Our target is a Parabacteroides toxin of the RelE/ParE family, part of a type II toxin-antitoxin system. The site is an exposed strand near its N-terminus, with a pair of helices on one side and a largely hydrophobic sheet face on the other.

Here is the target: MVNARAIIWDEEVLQELEEIADFYDERNGNTRYSSYLLNKFRETIKQAVSFPLSGKATEYPHLRYLIAVPEYSLFYHYSDELITILVLWDNRRNQERLAYTLRNQDPQYLNEPTVPYEKQTSSTNVKD

And here is the starting minibinder, 63 residues long: QPGESLREFIARRLRRIRTGTARLAILNVDDKTDTIEDILRRYRRLKERGERDEPSKVAKKFQ

Folding the sequences together gives this model.
């Protein structure tokens, strides 16, 4: 299958990807999770390029998003010729606000489970 | 921006693209050869050289 759309990046997204990778590399002492994450972002971008309408709609024309992993959503603008990657959103930091905002902006299309804060703190602690 | 809602964040990013003040890069992802690490490496080279693509082509799509 031939992909003809060019990919335009807001440079802030590129900087955020570097920061996310560095954060997990420093936290984990290895690159396994950051490599996994970056690969999930790659797969998500390829899906947006090949199937722009597969993302969920927003209130903005031609702006959609895909959930790359539970923690991060990727927002993109599409045309016949371009995919523009303009927002990488951390779903954990404002998840209640994100779900509320999306429901109130387009309640007919929102599905939104709110992920409780406890679940993100139930994983292993490294303080010890 | 701290404290900024998702809607405000999206609006700000779109406004910057529409007005030509956003810094944009054209970095295609070849489905067989490019990792995001490759894309980030190319981006860093563009930054070091001071090269940027013209945002005006993208801005037309957002009108």
């Amino acid at each position: 299958m031939v992909n003809a759309r060019a990919i335009i990046w807001d440079e802030e997204v590129l900087q955020e990807l570097e920061e996310i990778a560095d954060f997990y590399d420093e936290r984990n002492g290895n690159t396994r999770y950051s490599s996994y994450l970056l690969n999930k972002f790659r797969e998500t971008i390829k899906q947006a390029v090949s199937f722009p309408l597969s993302g969920k709609a927003t209130e903005y024309p031609h702006l959609r998003y895909l959930i790359a992993v539970p923690e991060y959503s990727l927002f993109y603008h599409y045309s016949d010729e371009l995919i523009t990657i303009l927002v990488l959103w951390d779903n954990r930091r404002n998840q209640e606000r994100l779900a509320y905002t999306l429901r109130n902006q387009d309640p007919q299309y929102l599905n939104e489970p709110t992920v409780p804060y406890e679940k993100q703190t139930s994983s292993t602690n490294v303080k010890d | 921006q701290p404290g900024e809602s998702l809607r405000e964040f999206i609006a700000r990013r779109l406004r910057r693209i529409r007005t030509g003040t956003a810094r944009l890069a054209i970095l295609n992802v070849d489905d067989k050869t490019d990792t995001i690490e490759d894309i980030l490496r190319r981006y860093r080279r563009l930054k070091e050289r001071g090269e940027r693509d013209e945002p005006s082509k993208v801005a037309k799509k957002f009108q």

The binder's strand pairs with target I7 and W9. Its first helix covers the sheet around target F75, V87 and W89, its second meets target L14, E18 and L38, and its C-terminal end reaches target H77 and L82. Every structure and binding outcome here comes from computation rather than experiment.

Each candidate makes replacements in the current lead, the best binder so far, and we keep them only if predicted binding improves.

We begin with N28->Y, which basically pushes predicted binding downward. The asparagine, just past the binder's strand, hydrogen-bonds to the backbone of target I7. Tyrosine rests against target R5 and A6 instead, and neighbouring binder L27 loses its hydrogen bond to target W9. The new packing seems a poor trade for those bonds.

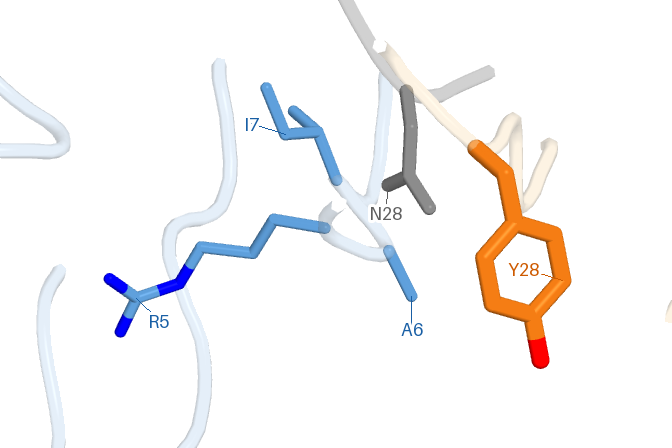
N28->Y beside target R5, A6 and I7, with the old side chain gray, the new one orange and target residues blue. In every panel, a dashed line is a polar contact in that particular model; the discussion ignores those that don't recur across predictions.

Next come D30->H, L40->H and R44->M, which in silico should lower affinity sharply. Binder D30 only grazes the target, but L40 covers target L14 and E18, and R44 forms a salt bridge with that glutamate. Disturbing both second-helix contacts may be the trouble, though there is no reliable model of this complex to inspect.

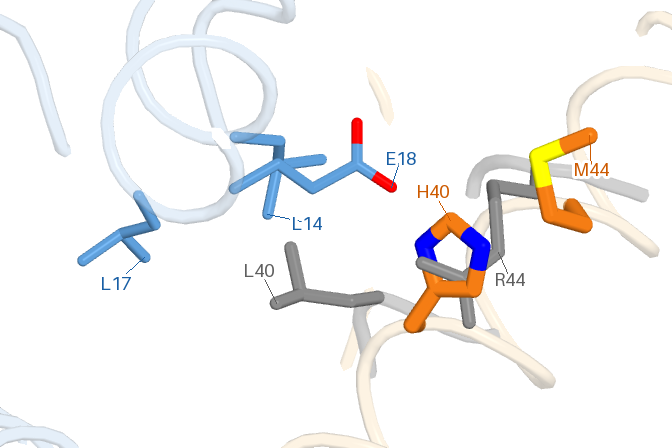
L40->H and R44->M, with target L14, L17 and E18.

With L6->M and L27->M, predicted affinity decreases. Binder M6 still lies against target F75 and W89. In the strand, M27 keeps its backbone hydrogen bonds and touches target L14, but stops packing against W9. Branched leucine may fit there better, although we cannot separate the two replacements.

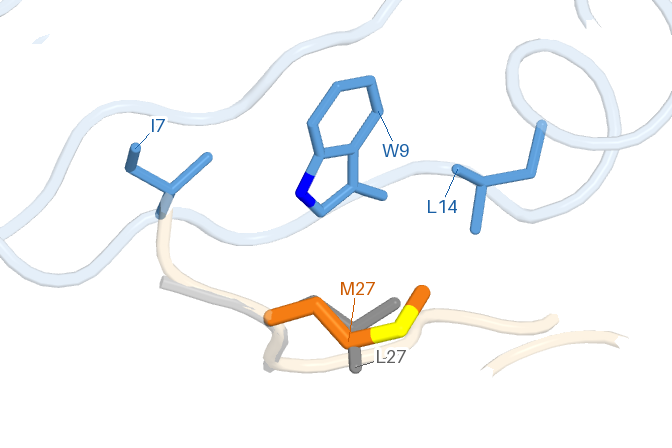
L27->M, with target I7, W9 and L14.

R42->K, in the binder's second helix, basically moves predicted binding nowhere. Neither side chain makes lasting contact with the target, and the charge is conserved. The model does lose hydrogen bonds at binder L27, so the contacts don't fully explain the tie.

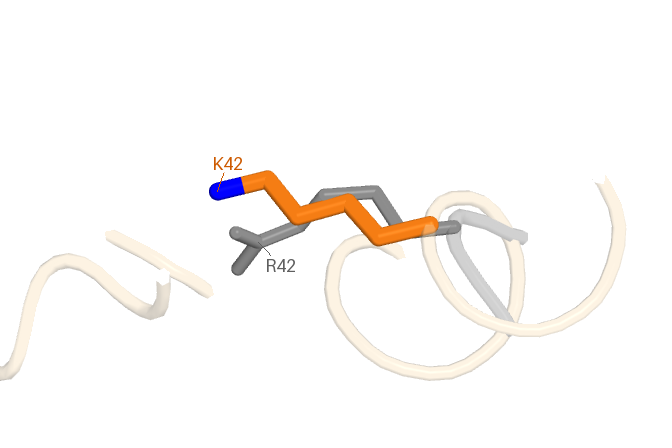
Binder R42->K, with no target residue near enough to draw.

In silico, R52->Y should not alter affinity. This loop arginine has no regular partner, whereas tyrosine leans on target E11 and hydrogen-bonds to it. An added contact need not be an added benefit, and the start remains our current lead.

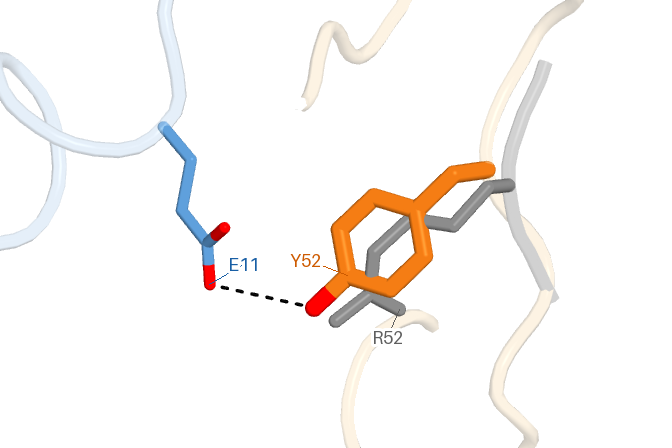
R52->Y, with target E11.

If we make A25->Y and K61->Y, affinity is expected to increase greatly. Position 25 keeps its backbone pairing with target W9, and its ring now reaches target E11 and L14. Position 61, in the third helix, swaps a salt bridge to target E81 for a hydrogen bond and touches S79 as well as L82. Both rings plausibly bury more surface, and we carry the pair forward.

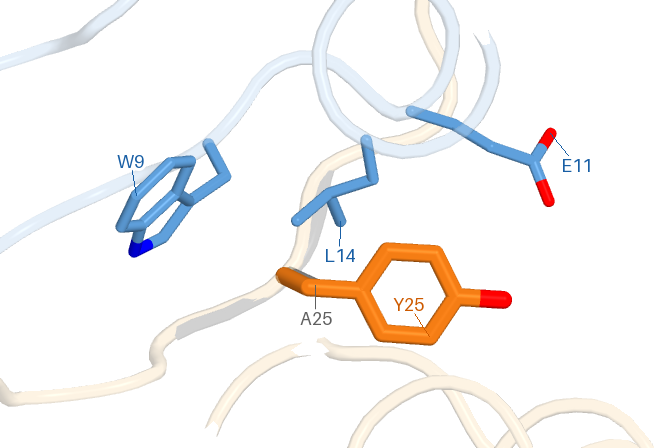
A25->Y, with target W9, E11 and L14.

The trio R18->L, L27->A and R44->V pushes computed binding steeply downward. Binder R18 has no stable contact to lose. Alanine, however, removes most of the side chain lying against target W9 and L14, and valine cannot form a salt bridge with target E18. Either loss could matter, but the binder cannot be placed with any certainty.

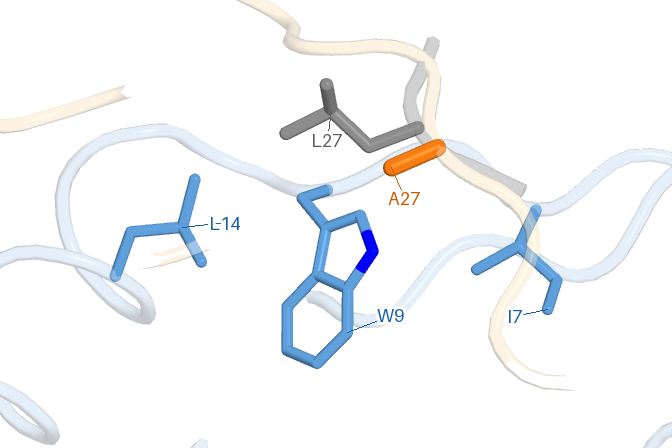
L27->A, with target I7, W9 and L14.

In silico, R15->E should leave affinity where it is. This first-helix arginine only brushes target D128, and glutamate finds no lasting partner. The position seems too peripheral for its charge to count.

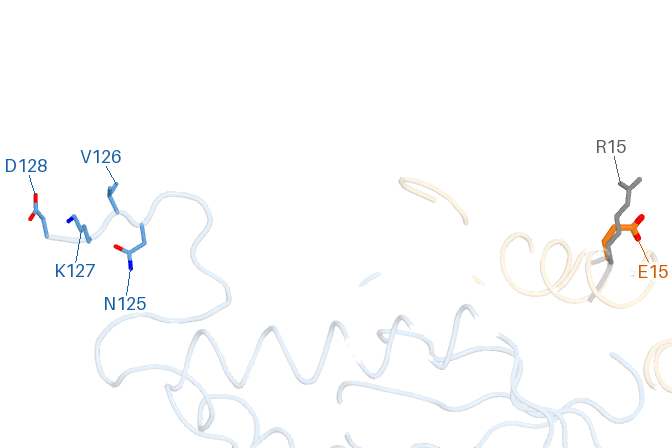
R15->E, with target N125, V126, K127 and D128.

With Y43->K, we expect affinity to decrease. From the second helix, tyrosine hydrogen-bonds to target E11 and spreads across E11, L14 and E18. Lysine retains only the contact with target L14. A positive charge looks attractive between glutamates, but apparently cannot substitute for the ring and its hydroxyl.

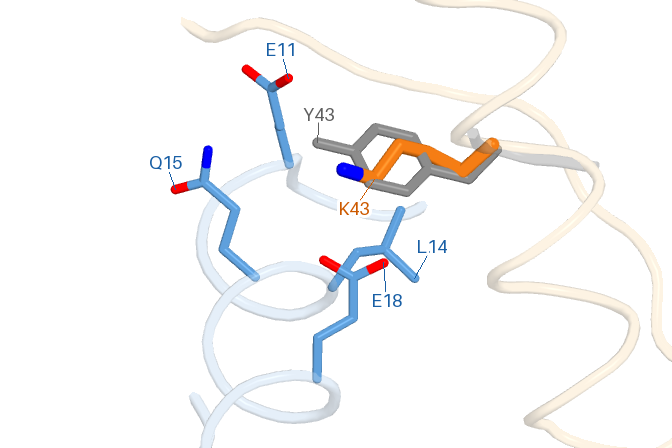
Y43->K, with target E11, L14, Q15 and E18.

Basically, R16->E pushes modelled binding upward. In the current lead, this arginine merely skims target N125. Glutamate sits near target E12, which ought to repel it, yet binder R12 gains a salt bridge to E12 and binder Y25 a hydrogen bond to target E11. Binder R13 loses interactions meanwhile, so an indirect benefit is only a tentative explanation. We keep the replacement.

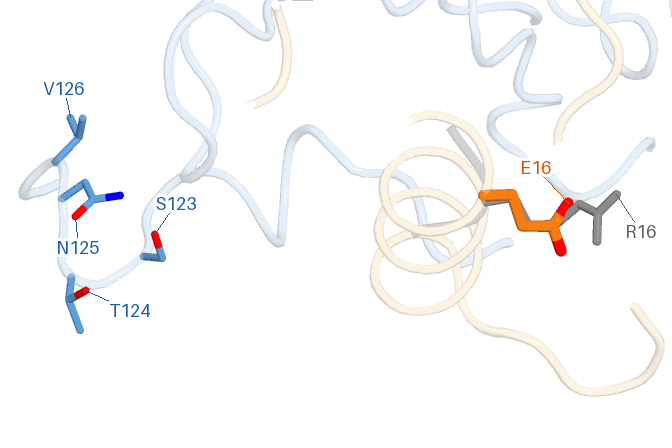
R16->E, with target S123, T124, N125 and V126.

In silico, I10->Y with R44->H should lower affinity. Binder position 10 stays on target Y60 but exchanges F75 and Y117 for L63 and L86, while binder F9 and L14 lose packing, as though the ring shifts the first helix. Histidine holds target E18 by a hydrogen bond and packing instead of a salt bridge. Either change could be responsible.

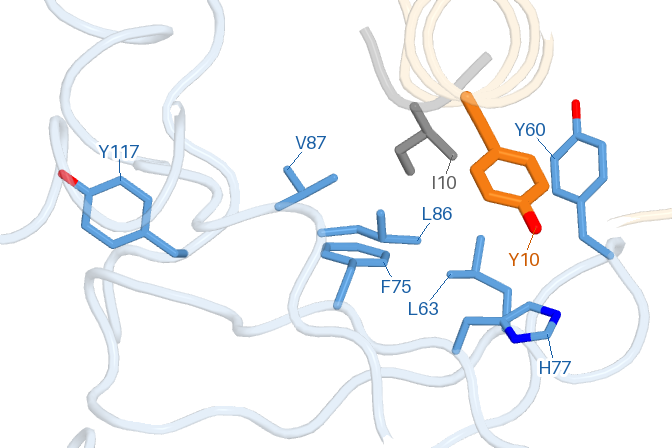
I10->Y, with target residues including Y60, L63, F75 and L86.

Given L6->D, F9->V and F62->S together, predicted affinity decreases. Binder position 6 loses target F75 and Y117, and position 9 loses V87, leaving both with only W89. Serine gives up the phenylalanine's hold on target H77 and T84. All three withdraw hydrophobic cover from the sheet, which probably explains the decline.

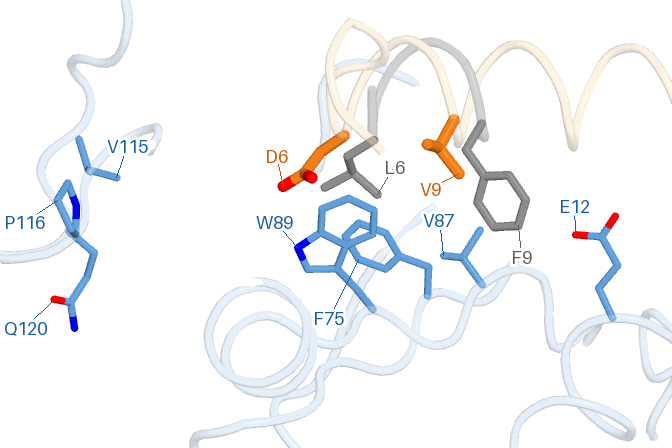
L6->D and F9->V, with target residues including F75, V87 and W89.

Y61->H basically leaves computed binding unmoved. Histidine lacks tyrosine's hydrogen bonds to target H77 and E81, but still nestles against S79, E81 and L82. Ring packing may be enough here. The current lead retains tyrosine.

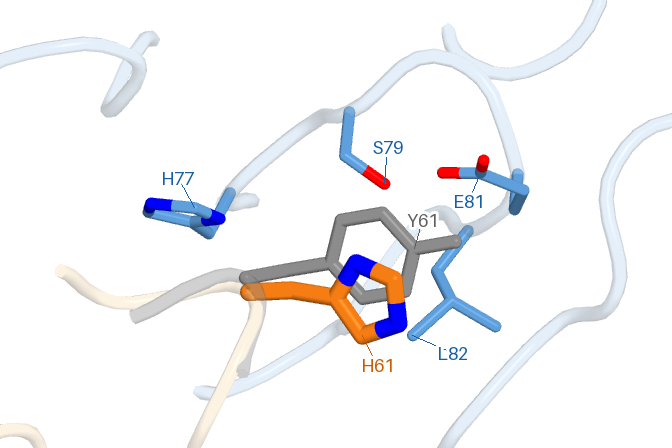
Y61->H, with target H77, S79, E81 and L82.

The next candidate combines F9->R, I26->R and V29->F, and in silico it should raise affinity. Binder R9 preserves the packing against target V87 and W89 and adds a salt bridge to target E16. R26 touches target I8, as isoleucine does. In the loop, F29 extends valine's contacts with target I7 and K46 to R42 and I45, while binder D31 lets go. Fuller packing and the new charge pair could both help, and all three replacements go forward.

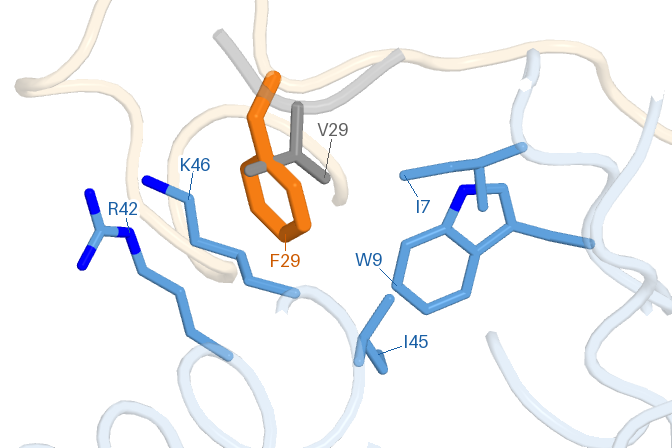
V29->F, with target I7, W9, R42, I45 and K46.

With L24->V, predicted affinity stays put. The shorter strand residue loses target D10 but still meets I8, suggesting that the D10 contact contributes little. Leucine stays.

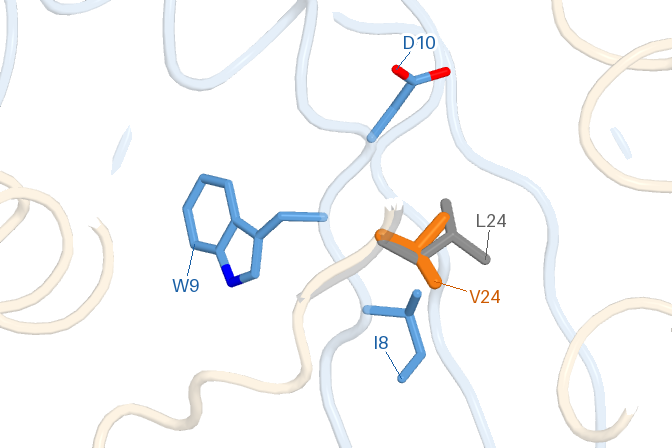
L24->V, with target I8, W9 and D10.

Together, Y25->W, R26->I and I36->F push modelled binding downward. Both strand positions keep their partners. Binder F36 adds target L17, F41 and I45 to W9, L38 and R42, but binder L40 comes away from target L14 and L17. The ring may be crowding out its neighbour, though this candidate doesn't isolate it.

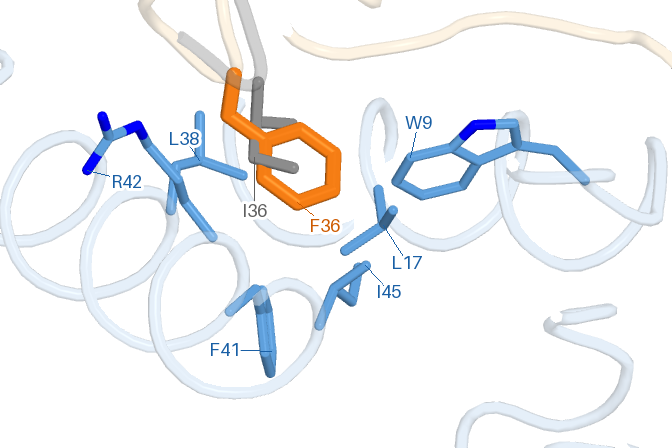
I36->F, with target W9, L17, L38, F41, R42 and I45.

In silico, D53->V should raise affinity. Both loop residues make only glancing contact with target I8. Elsewhere, binder F62 takes over target L86 from binder L14, and binder I36 loses target W9. Removing a charge near hydrophobic surface might help, but the contacts offer no clear explanation. We keep it.

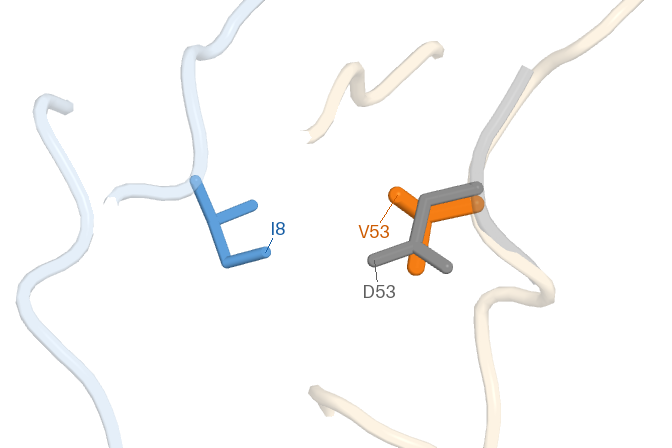
D53->V, with target I8.

That candidate is our best overall. It carries F9->R, R16->E, A25->Y, I26->R, V29->F, D53->V and K61->Y, and is predicted to bind far better than the start, with a confidently modelled interface.

Here is its sequence: QPGESLRERIARRLREIRTGTARLYRLNFDDKTDTIEDILRRYRRLKERGERVEPSKVAKYFQ

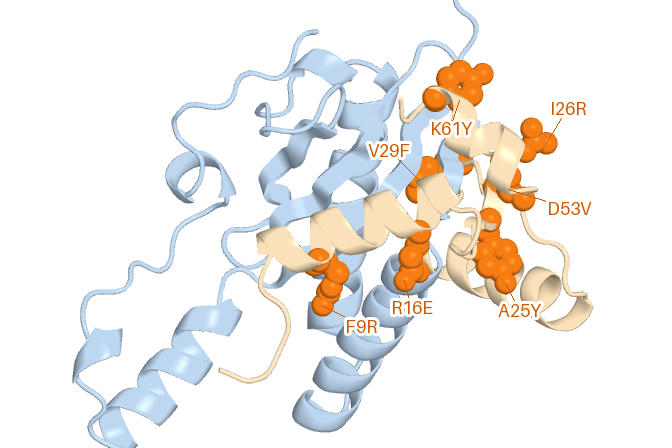
The whole final complex, with the target pale blue, the binder pale orange and side chains that differ from the start as orange spheres.

So what does this target want? The predictions favor a binder strand paired with target I7 and W9, carrying Y25 and L27 and followed by a hydrogen-bonding N28 and a bulky F29. Against the target's helices, they favor binder L40 for packing, Y43 for its ring and hydroxyl, and R44 opposite target E18. Over the sheet, they favor hydrophobic binder L6, I10 and F62, a ring at 61, and a side chain at 9 long enough to span target V87 and W89. Binder E16 and V53 are preferred for less obvious reasons.

The predictions discourage shrinking the hydrophobic anchors or making them polar, putting tyrosine at binder position 28 or lysine at 43, and possibly introducing rings at 10 or 36. Many of these preferences rest on grouped replacements, so the clearest single-position evidence is at binder positions 16, 28, 43 and 53.